# A minibinder against a Comamonadaceae redoxin domain-containing protein

## The starting design

The starting design is a 68-residue minibinder that lays a strand and two helices against a redoxin domain-containing protein from Comamonadaceae.

Target sequence: MKRRPFLASLLLGASAWLWPSLALSTRLGQIVPPFTLNDSNGRPVSLSDFQGRIVVLEWINPTCPFVNKHYQGNVQAMQAEFIRRGVVWLSIYTMRDDHPHYHTPPQLGRWLAAQKARPTAALIDEYGQLARALGVRVAPSVYIIDTRGVLAYAGGIDNIASTRVSDIQYATNFVRQALGELLTGQAVSIPASQAYGCAIHFPPSSS

Starting binder sequence: QEEEEEDDDFEFEFEFDDEDEEDVEELKEEAKELLKEYYKKQGYKGGRFQFYFPSRKDFEHFVKNNKQ

Co-folded model of the target and the binder:
């Protein structure tokens, strides 16, 4: 059984008393709570469907210049490589549906197809519940869940906060580094970074 | 009769993780013009957009490198 009960995550948090500002990574090093979201075709996808696999949660926003920078081949190359190596890649869309630039689920699917992107699935975070649960504030942001269900990386894609595609080749790609380390049984050497990009426009919570 | 430049329908906000002061206000205005041009070229007529950068230095690099 690769997934741990939520109580095990609380035990990990018990040792955080010595570093108040350093413990601000919301769930880093903890079991990611279960979720089920509909994909862009309206079909339910649960985190538990991928038990025992490395799972990438990638926040996307089709209108964001920083997201579009990485969709000039960078994300597509990572998806192709790491999905072939057994990684699950979930593109997550969190956007209030009254935003003038909102993409409906079919529009999101068409945008991904136009980018020639091939995630395992694209998921609609309809009420912002997943983004809120993980403390996601930015697209693009990446959250990597290891084979034990533990959040092993949280942050940006890379370390050059620009919109220029030519900068990608000179950047440290935190996602490639973390996935390479996890796939070879190593600890993630850079488990957190500060993301850059566009703010998440949260839908109202389903209260 | 086309004064047409009430394109101030755009609102851009910038957030940084490090604290900083007035030195960034001029850069914020430059960033707003860059981003306004980006969104107008994509067909947007306005909207509110907020952006996050790890530091003021990263934001400076964004503004300066995008002026080429």
């Amino acid at each position: 059984m690769k997934r741990r009960p939520f109580l095990a995550s609380l035990l990990l948090g018990a040792s955080a008393w010595l570093w108040p500002s350093l413990a601000l990574s919301t769930r880093l090093g903890q079991i990611v709570p279960p979720f089920t979201l509909n994909d862009s075709n309206g079909r339910p996808v649960s985190l538990s469907d991928f038990q025992g696999r490395i799972v990438v949660l990638e926040w996307i926003n089709p209108t964001c210049p920083f997201v579009n920078k990485h969709y000039q081949g960078n994300v597509q190359a990572m998806q192709a490589e790491f999905i072939r190596r057994g990684v699950v890649w979930l593109s997550i869309y969190t956007m209030r549906d009254d935003h003038p630039h909102y993409h409906t689920p079919p529009q999101l699917g068409r945008w991904l197809a136009a980018q020639k992107a091939r995630p395992t699935a694209a998921l609609i975070d309809e009420y912002g519940q997943l983004a809120r649960a993980l403390g996601v504030r930015v697209a693009p942001s990446v959250y990597i869940i290891d084979t034990r269900g533990v959040l092993a990386y949280a942050g940006g894609i890379d370390n050059i906060a620009s919109t220029r595609v030519s900068d990608i080749q000179y950047a440290t790609n935190f996602v490639r580094q973390a996935l390479g380390e996890l796939l070879t049984g190593q600890a993630v050497s850079i488990p957190a970074s500060q993301a850059y990009g566009c703010a998440i426009h949260f839908p109202p919570s389903s209260s | 009769q086309e004064e047409e430049e009430e394109d101030d329908d755009f609102e851009f906000e910038f957030e940084f993780d490090d604290e900083d002061e007035e030195d960034v206000e001029e850069l914020k205005e430059e960033a707003k013009e860059l981003l306004k041009e980006y969104y107008k070229k994509q067909g947007y007529k306005g909207g509110r957009f907020q952006f996050y950068f790890p530091s003021r230095k990263d934001f400076e690099h964004f503004v300066k490198n995008n002026k080429q």

All structures here are computer predictions, and every effect on binding is judged from them rather than measured.

The binder's strand 2 pairs with a target strand, with Q50 and Y52 forming backbone hydrogen bonds to the target's A199 and G197. The binder's F51, F53 and F62 gather around the target's F66. In helix 2, Y38 rests on the target's P65, while the end of helix 3 meets the target's T163 and R164. Each trial makes a replacement in the current lead, the best design so far.

## Helices 2 and 3

For Y39→N, the predicted binding call is a large loss. The binder's Y39 only grazes the target's T63, C64, P65 and C198, yet with asparagine no reliable binding pose emerges. Such light contacts do not explain so large an effect.

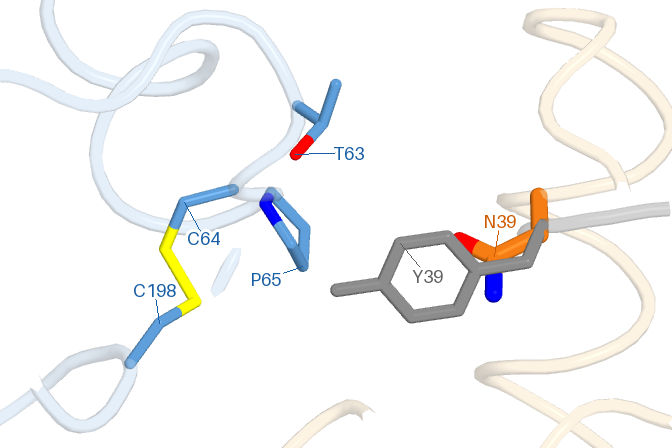
Y39→N near the target's T63, C64, P65 and C198, with the old side chain gray, the new one orange and target residues blue. The close-ups each come from a single predicted structure, whose polar contacts are dashed; some don't hold up in repeat predictions, and the text doesn't count them.

N65→D roughly matches the current lead in the prediction and is not kept. Both residues make a backbone hydrogen bond to the target's R164. Aspartate loses the packing against that arginine and sits near the like-charged D167 of the target, which may cancel any benefit of an acid beside R164.

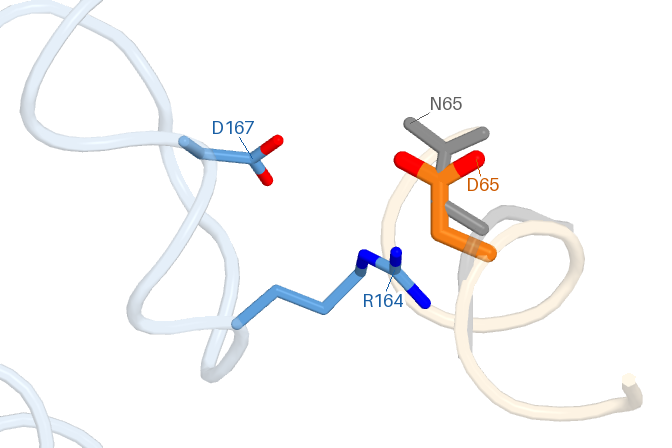
N65→D beside the target's R164 and D167.

Carrying Y38→Q, the binder is predicted to be much weaker than the current lead. Tyrosine lies against the target's P65, whereas the glutamine variant has no dependable pose. Aromatic rings stack well on proline, and a flexible amide is probably a poor substitute.

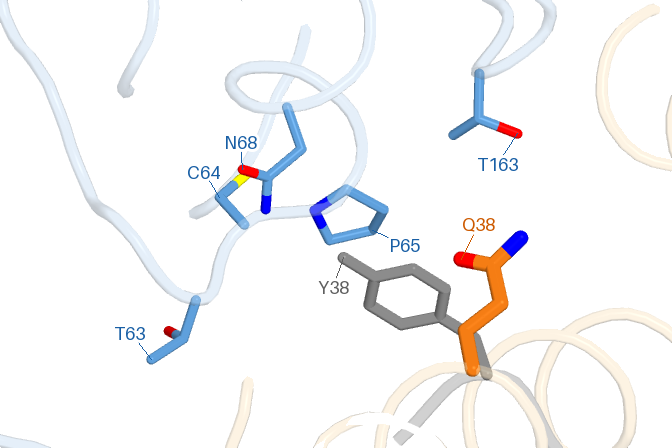
Y38→Q with the target's T63, C64, P65, N68 and T163.

The computed call for Y38→M is a large loss. Methionine is nonpolar, but it too leaves the model unable to place the binder with confidence. The target's P65 seems to need a broad, flat partner, beyond simple hydrophobicity.

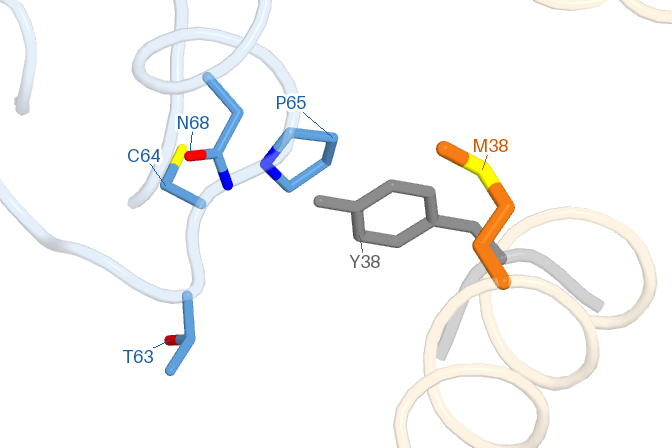
Y38→M with the target's T63, C64, P65 and N68.

H61→Y outperforms the current lead in the model and is carried forward. Histidine makes no consistent contact with the target. Tyrosine lies against the target's I160, S162 and D167 and hydrogen-bonds to D167, so its longer reach appears to recruit an idle position into the interface.

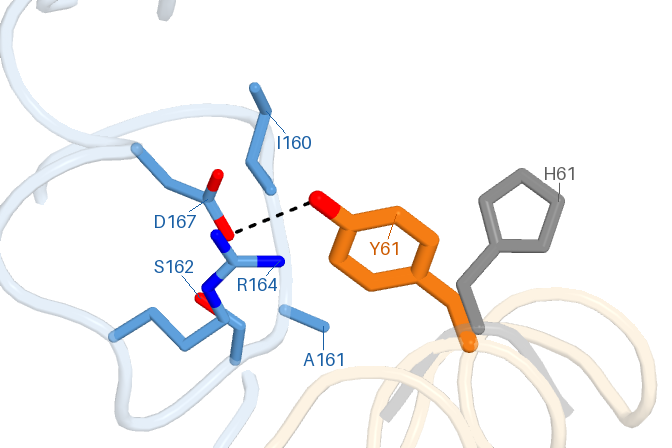
H61→Y among the target's I160, A161, S162, R164 and D167.

## Strand 2

With F51→E, the binder is expected to be far weaker than the current lead. Phenylalanine nestles against the target's P65, F66 and C198, and glutamate keeps only C198. The likely cost is lost nonpolar packing, together with a charge placed on a hydrophobic patch.

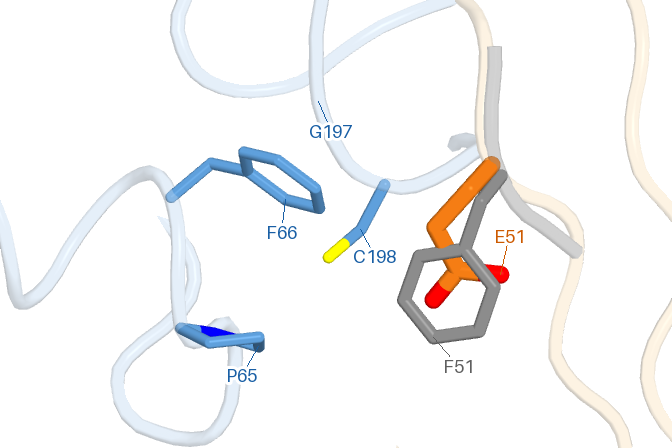
F51→E near the target's P65, F66, G197 and C198.

The predicted call for Y52→F is a gain, and this variant becomes the current lead. Either ring touches the target's V138 and A199, and the backbone hydrogen bond to G197 persists. Elsewhere, the binder's N65 gains a hydrogen bond to the target's R164. Dropping the hydroxyl may suit these nonpolar neighbours, though the unchanged local contacts leave the cause unclear.

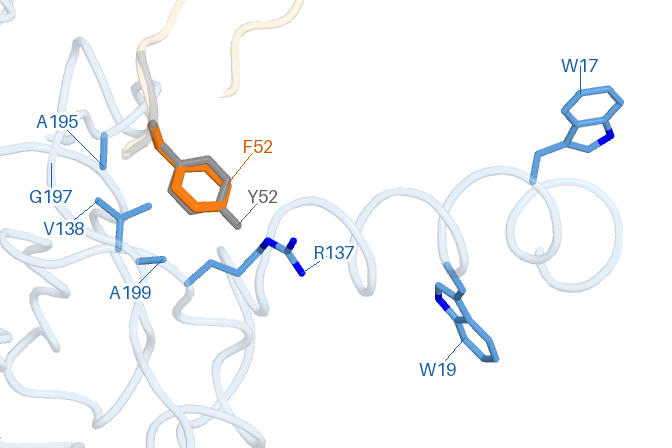
Y52→F with the target's W17, W19, R137, V138, A195, G197 and A199.

F53→H falls far short of the current lead in the prediction. Phenylalanine presses against the target's F66, while histidine yields no trustworthy pose. A smaller, more polar ring is probably inadequate at this hydrophobic site.

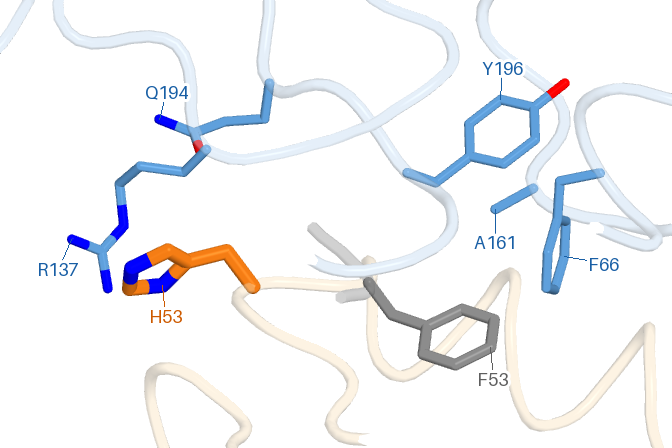
F53→H, overlaid on the earlier design's pose, with the target's F66, R137, A161, Q194 and Y196.

## The helices and loop around the strand

Carrying Y38→N, the binder is predicted to be much weaker. In the current lead, Y38 covers the target's P65 and hydrogen-bonds to N68 and the backbone of T63. The asparagine variant cannot be placed reliably, probably because a short amide offers neither the reach nor the flat face of the ring.

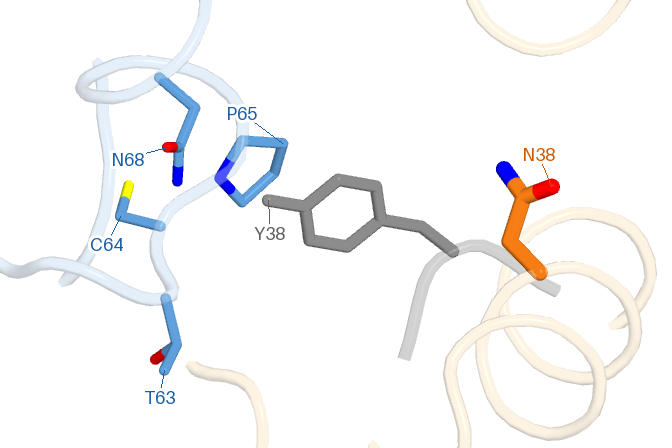
Y38→N, overlaid on the earlier design's pose, with the target's T63, C64, P65 and N68.

For P54→D, the modelled call is a large loss. This proline, in the loop after strand 2, touches the target's Q194 and Y196. Aspartate keeps only Q194, and the pose shifts. The hydrogen bond to the target's T63 backbone passes from the binder's Y38 to Y39, which leaves the target's H101. Losing the ring contact with Y196 may unsettle the whole fit.

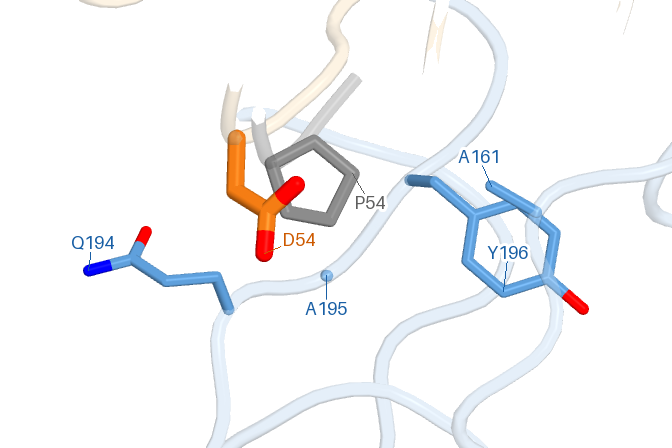
P54→D beside the target's A161, Q194, A195 and Y196.

Y61→F underperforms the current lead in the prediction. The ring still meets the target's I160 and S162, but both the packing and the hydrogen bond with D167 disappear. Since only the hydroxyl differs, its bond to D167 probably supplies part of tyrosine's advantage.

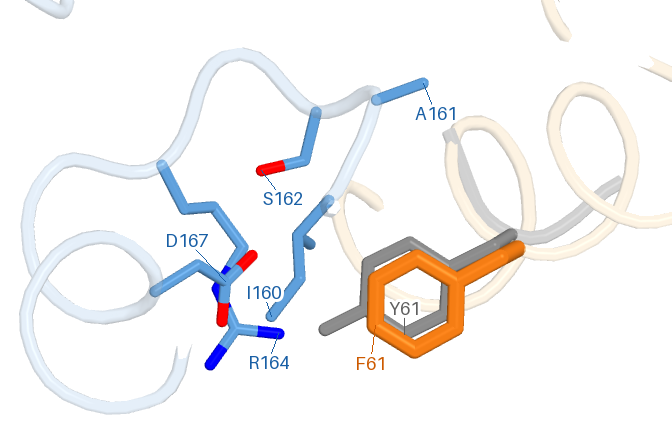
Y61→F among the target's I160, A161, S162, R164 and D167.

With P54→I, the binder is expected to be far weaker than the current lead. Proline's fit against the target's Q194 and Y196 gives way to an uncertain pose. Isoleucine is nonpolar and fails as aspartate does, which suggests that proline's shape or backbone rigidity matters.

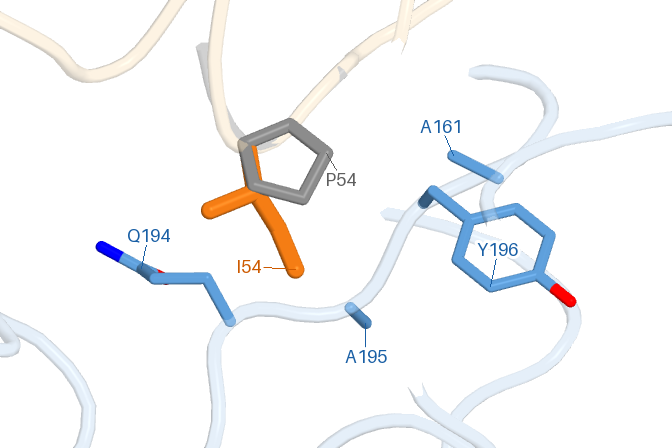
P54→I beside the target's A161, Q194, A195 and Y196.

## Contacts around the target's P65, F66 and Y196

The computed call for Y38→W is a gain, and the replacement is kept. Tryptophan gives up tyrosine's hydrogen bonds and spreads across the target's T63, P65 and N68. The binder's Y39 now bonds to the T63 backbone and rests on P65, leaving H101. Contact with the target's A161 passes from the binder's D58 to F53, and N65 loses its added bond to the target's R164. Given the glutamine, methionine and asparagine results, a broad aromatic face seems to be what counts here.

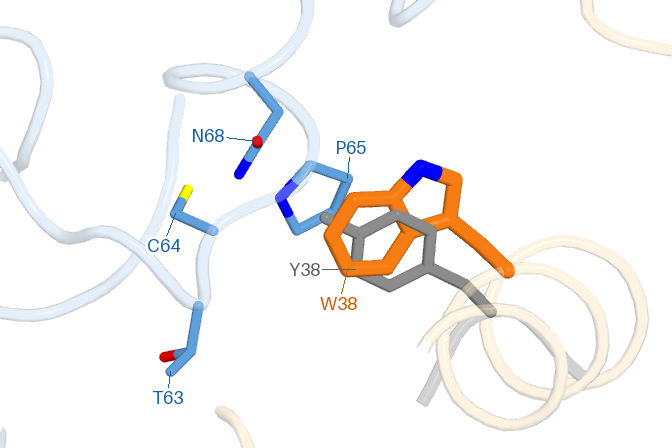
Y38→W against the target's T63, C64, P65 and N68.

F53→D ranks far below the current lead in the model. Phenylalanine now touches both F66 and A161 of the target, while aspartate produces no credible pose. As with histidine, a smaller polar group probably cannot fill this nonpolar space.

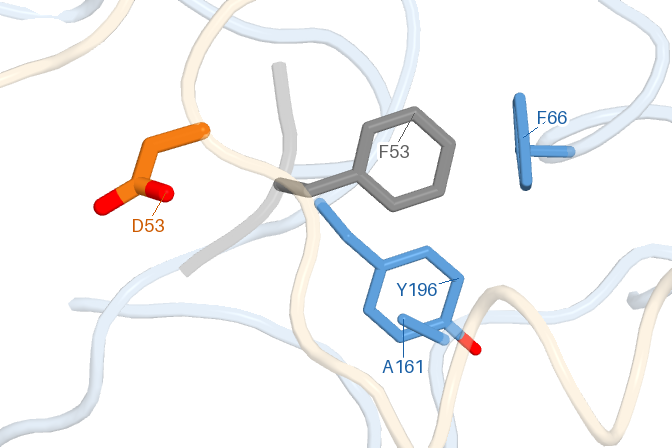
F53→D, overlaid on the earlier design's pose, with the target's F66, A161 and Y196.

Carrying F62→I, the binder is predicted to be much weaker. Phenylalanine reaches the target's F66 and T163, whereas isoleucine meets A161 and S162 instead. The binder's F53 also loses A161, and its N66 loses a hydrogen bond to the target's R164 backbone. The shorter, branched side chain apparently cannot complete the aromatic cluster.

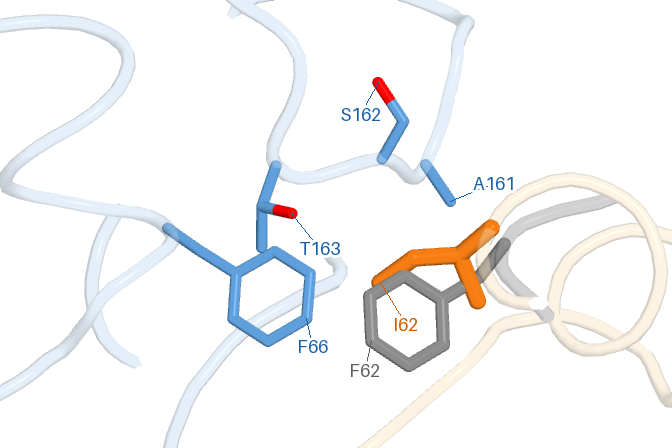
F62→I near the target's F66, A161, S162 and T163.

The predicted call for P54→L is a large loss. In place of proline's contacts with the target's Q194 and Y196, leucine gives no well-defined pose. Charged and nonpolar substitutes alike fail, again pointing to proline's compact ring or its hold on the loop.

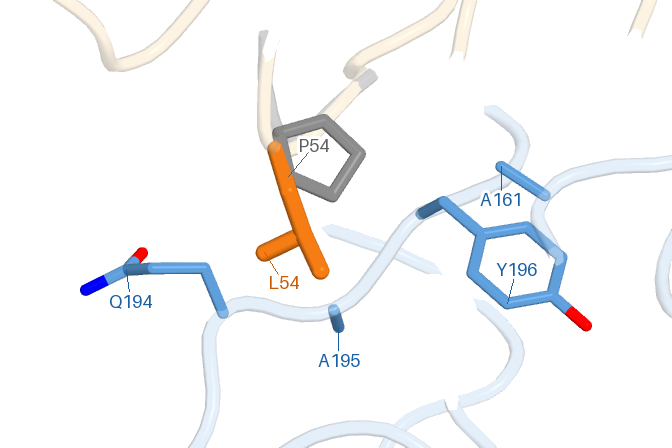
P54→L beside the target's A161, Q194, A195 and Y196.

## The final design

The best design carries H61→Y, Y52→F and Y38→W. It is predicted to bind far better than the start, and its interface is modelled with confidence.

Final binder sequence: QEEEEEDDDFEFEFEFDDEDEEDVEELKEEAKELLKEWYKKQGYKGGRFQFFFPSRKDFEYFVKNNKQ

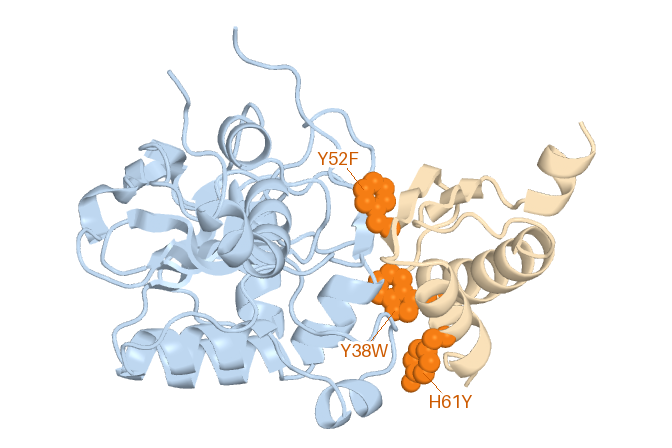
The whole final complex, with the target pale blue, the binder pale orange and side chains that differ from the start as orange spheres.

## What this target wants from a binder

The predictions favor a strand paired with the target's G197 and A199 and surrounded by aromatic side chains. Phenylalanines at binder positions 51, 53 and 62 enclose the target's F66. At position 52, beside the target's V138 and A199, phenylalanine is preferred to tyrosine.

Binder position 38 does best with a large aromatic over the target's P65, tryptophan ahead of tyrosine, and the neighbouring Y39 is worth keeping. Position 61 favors tyrosine, whose hydroxyl reaches the target's D167. Position 54 favors proline against the target's Q194 and Y196. Position 65 accepts asparagine or aspartate about equally.

The predictions argue against polar or charged side chains at binder positions 51 and 53, small amides at 38 and 39, and replacing P54. Hydrophobicity alone is not enough, since methionine at 38, isoleucine at 62, and isoleucine or leucine at 54 all bring large predicted losses.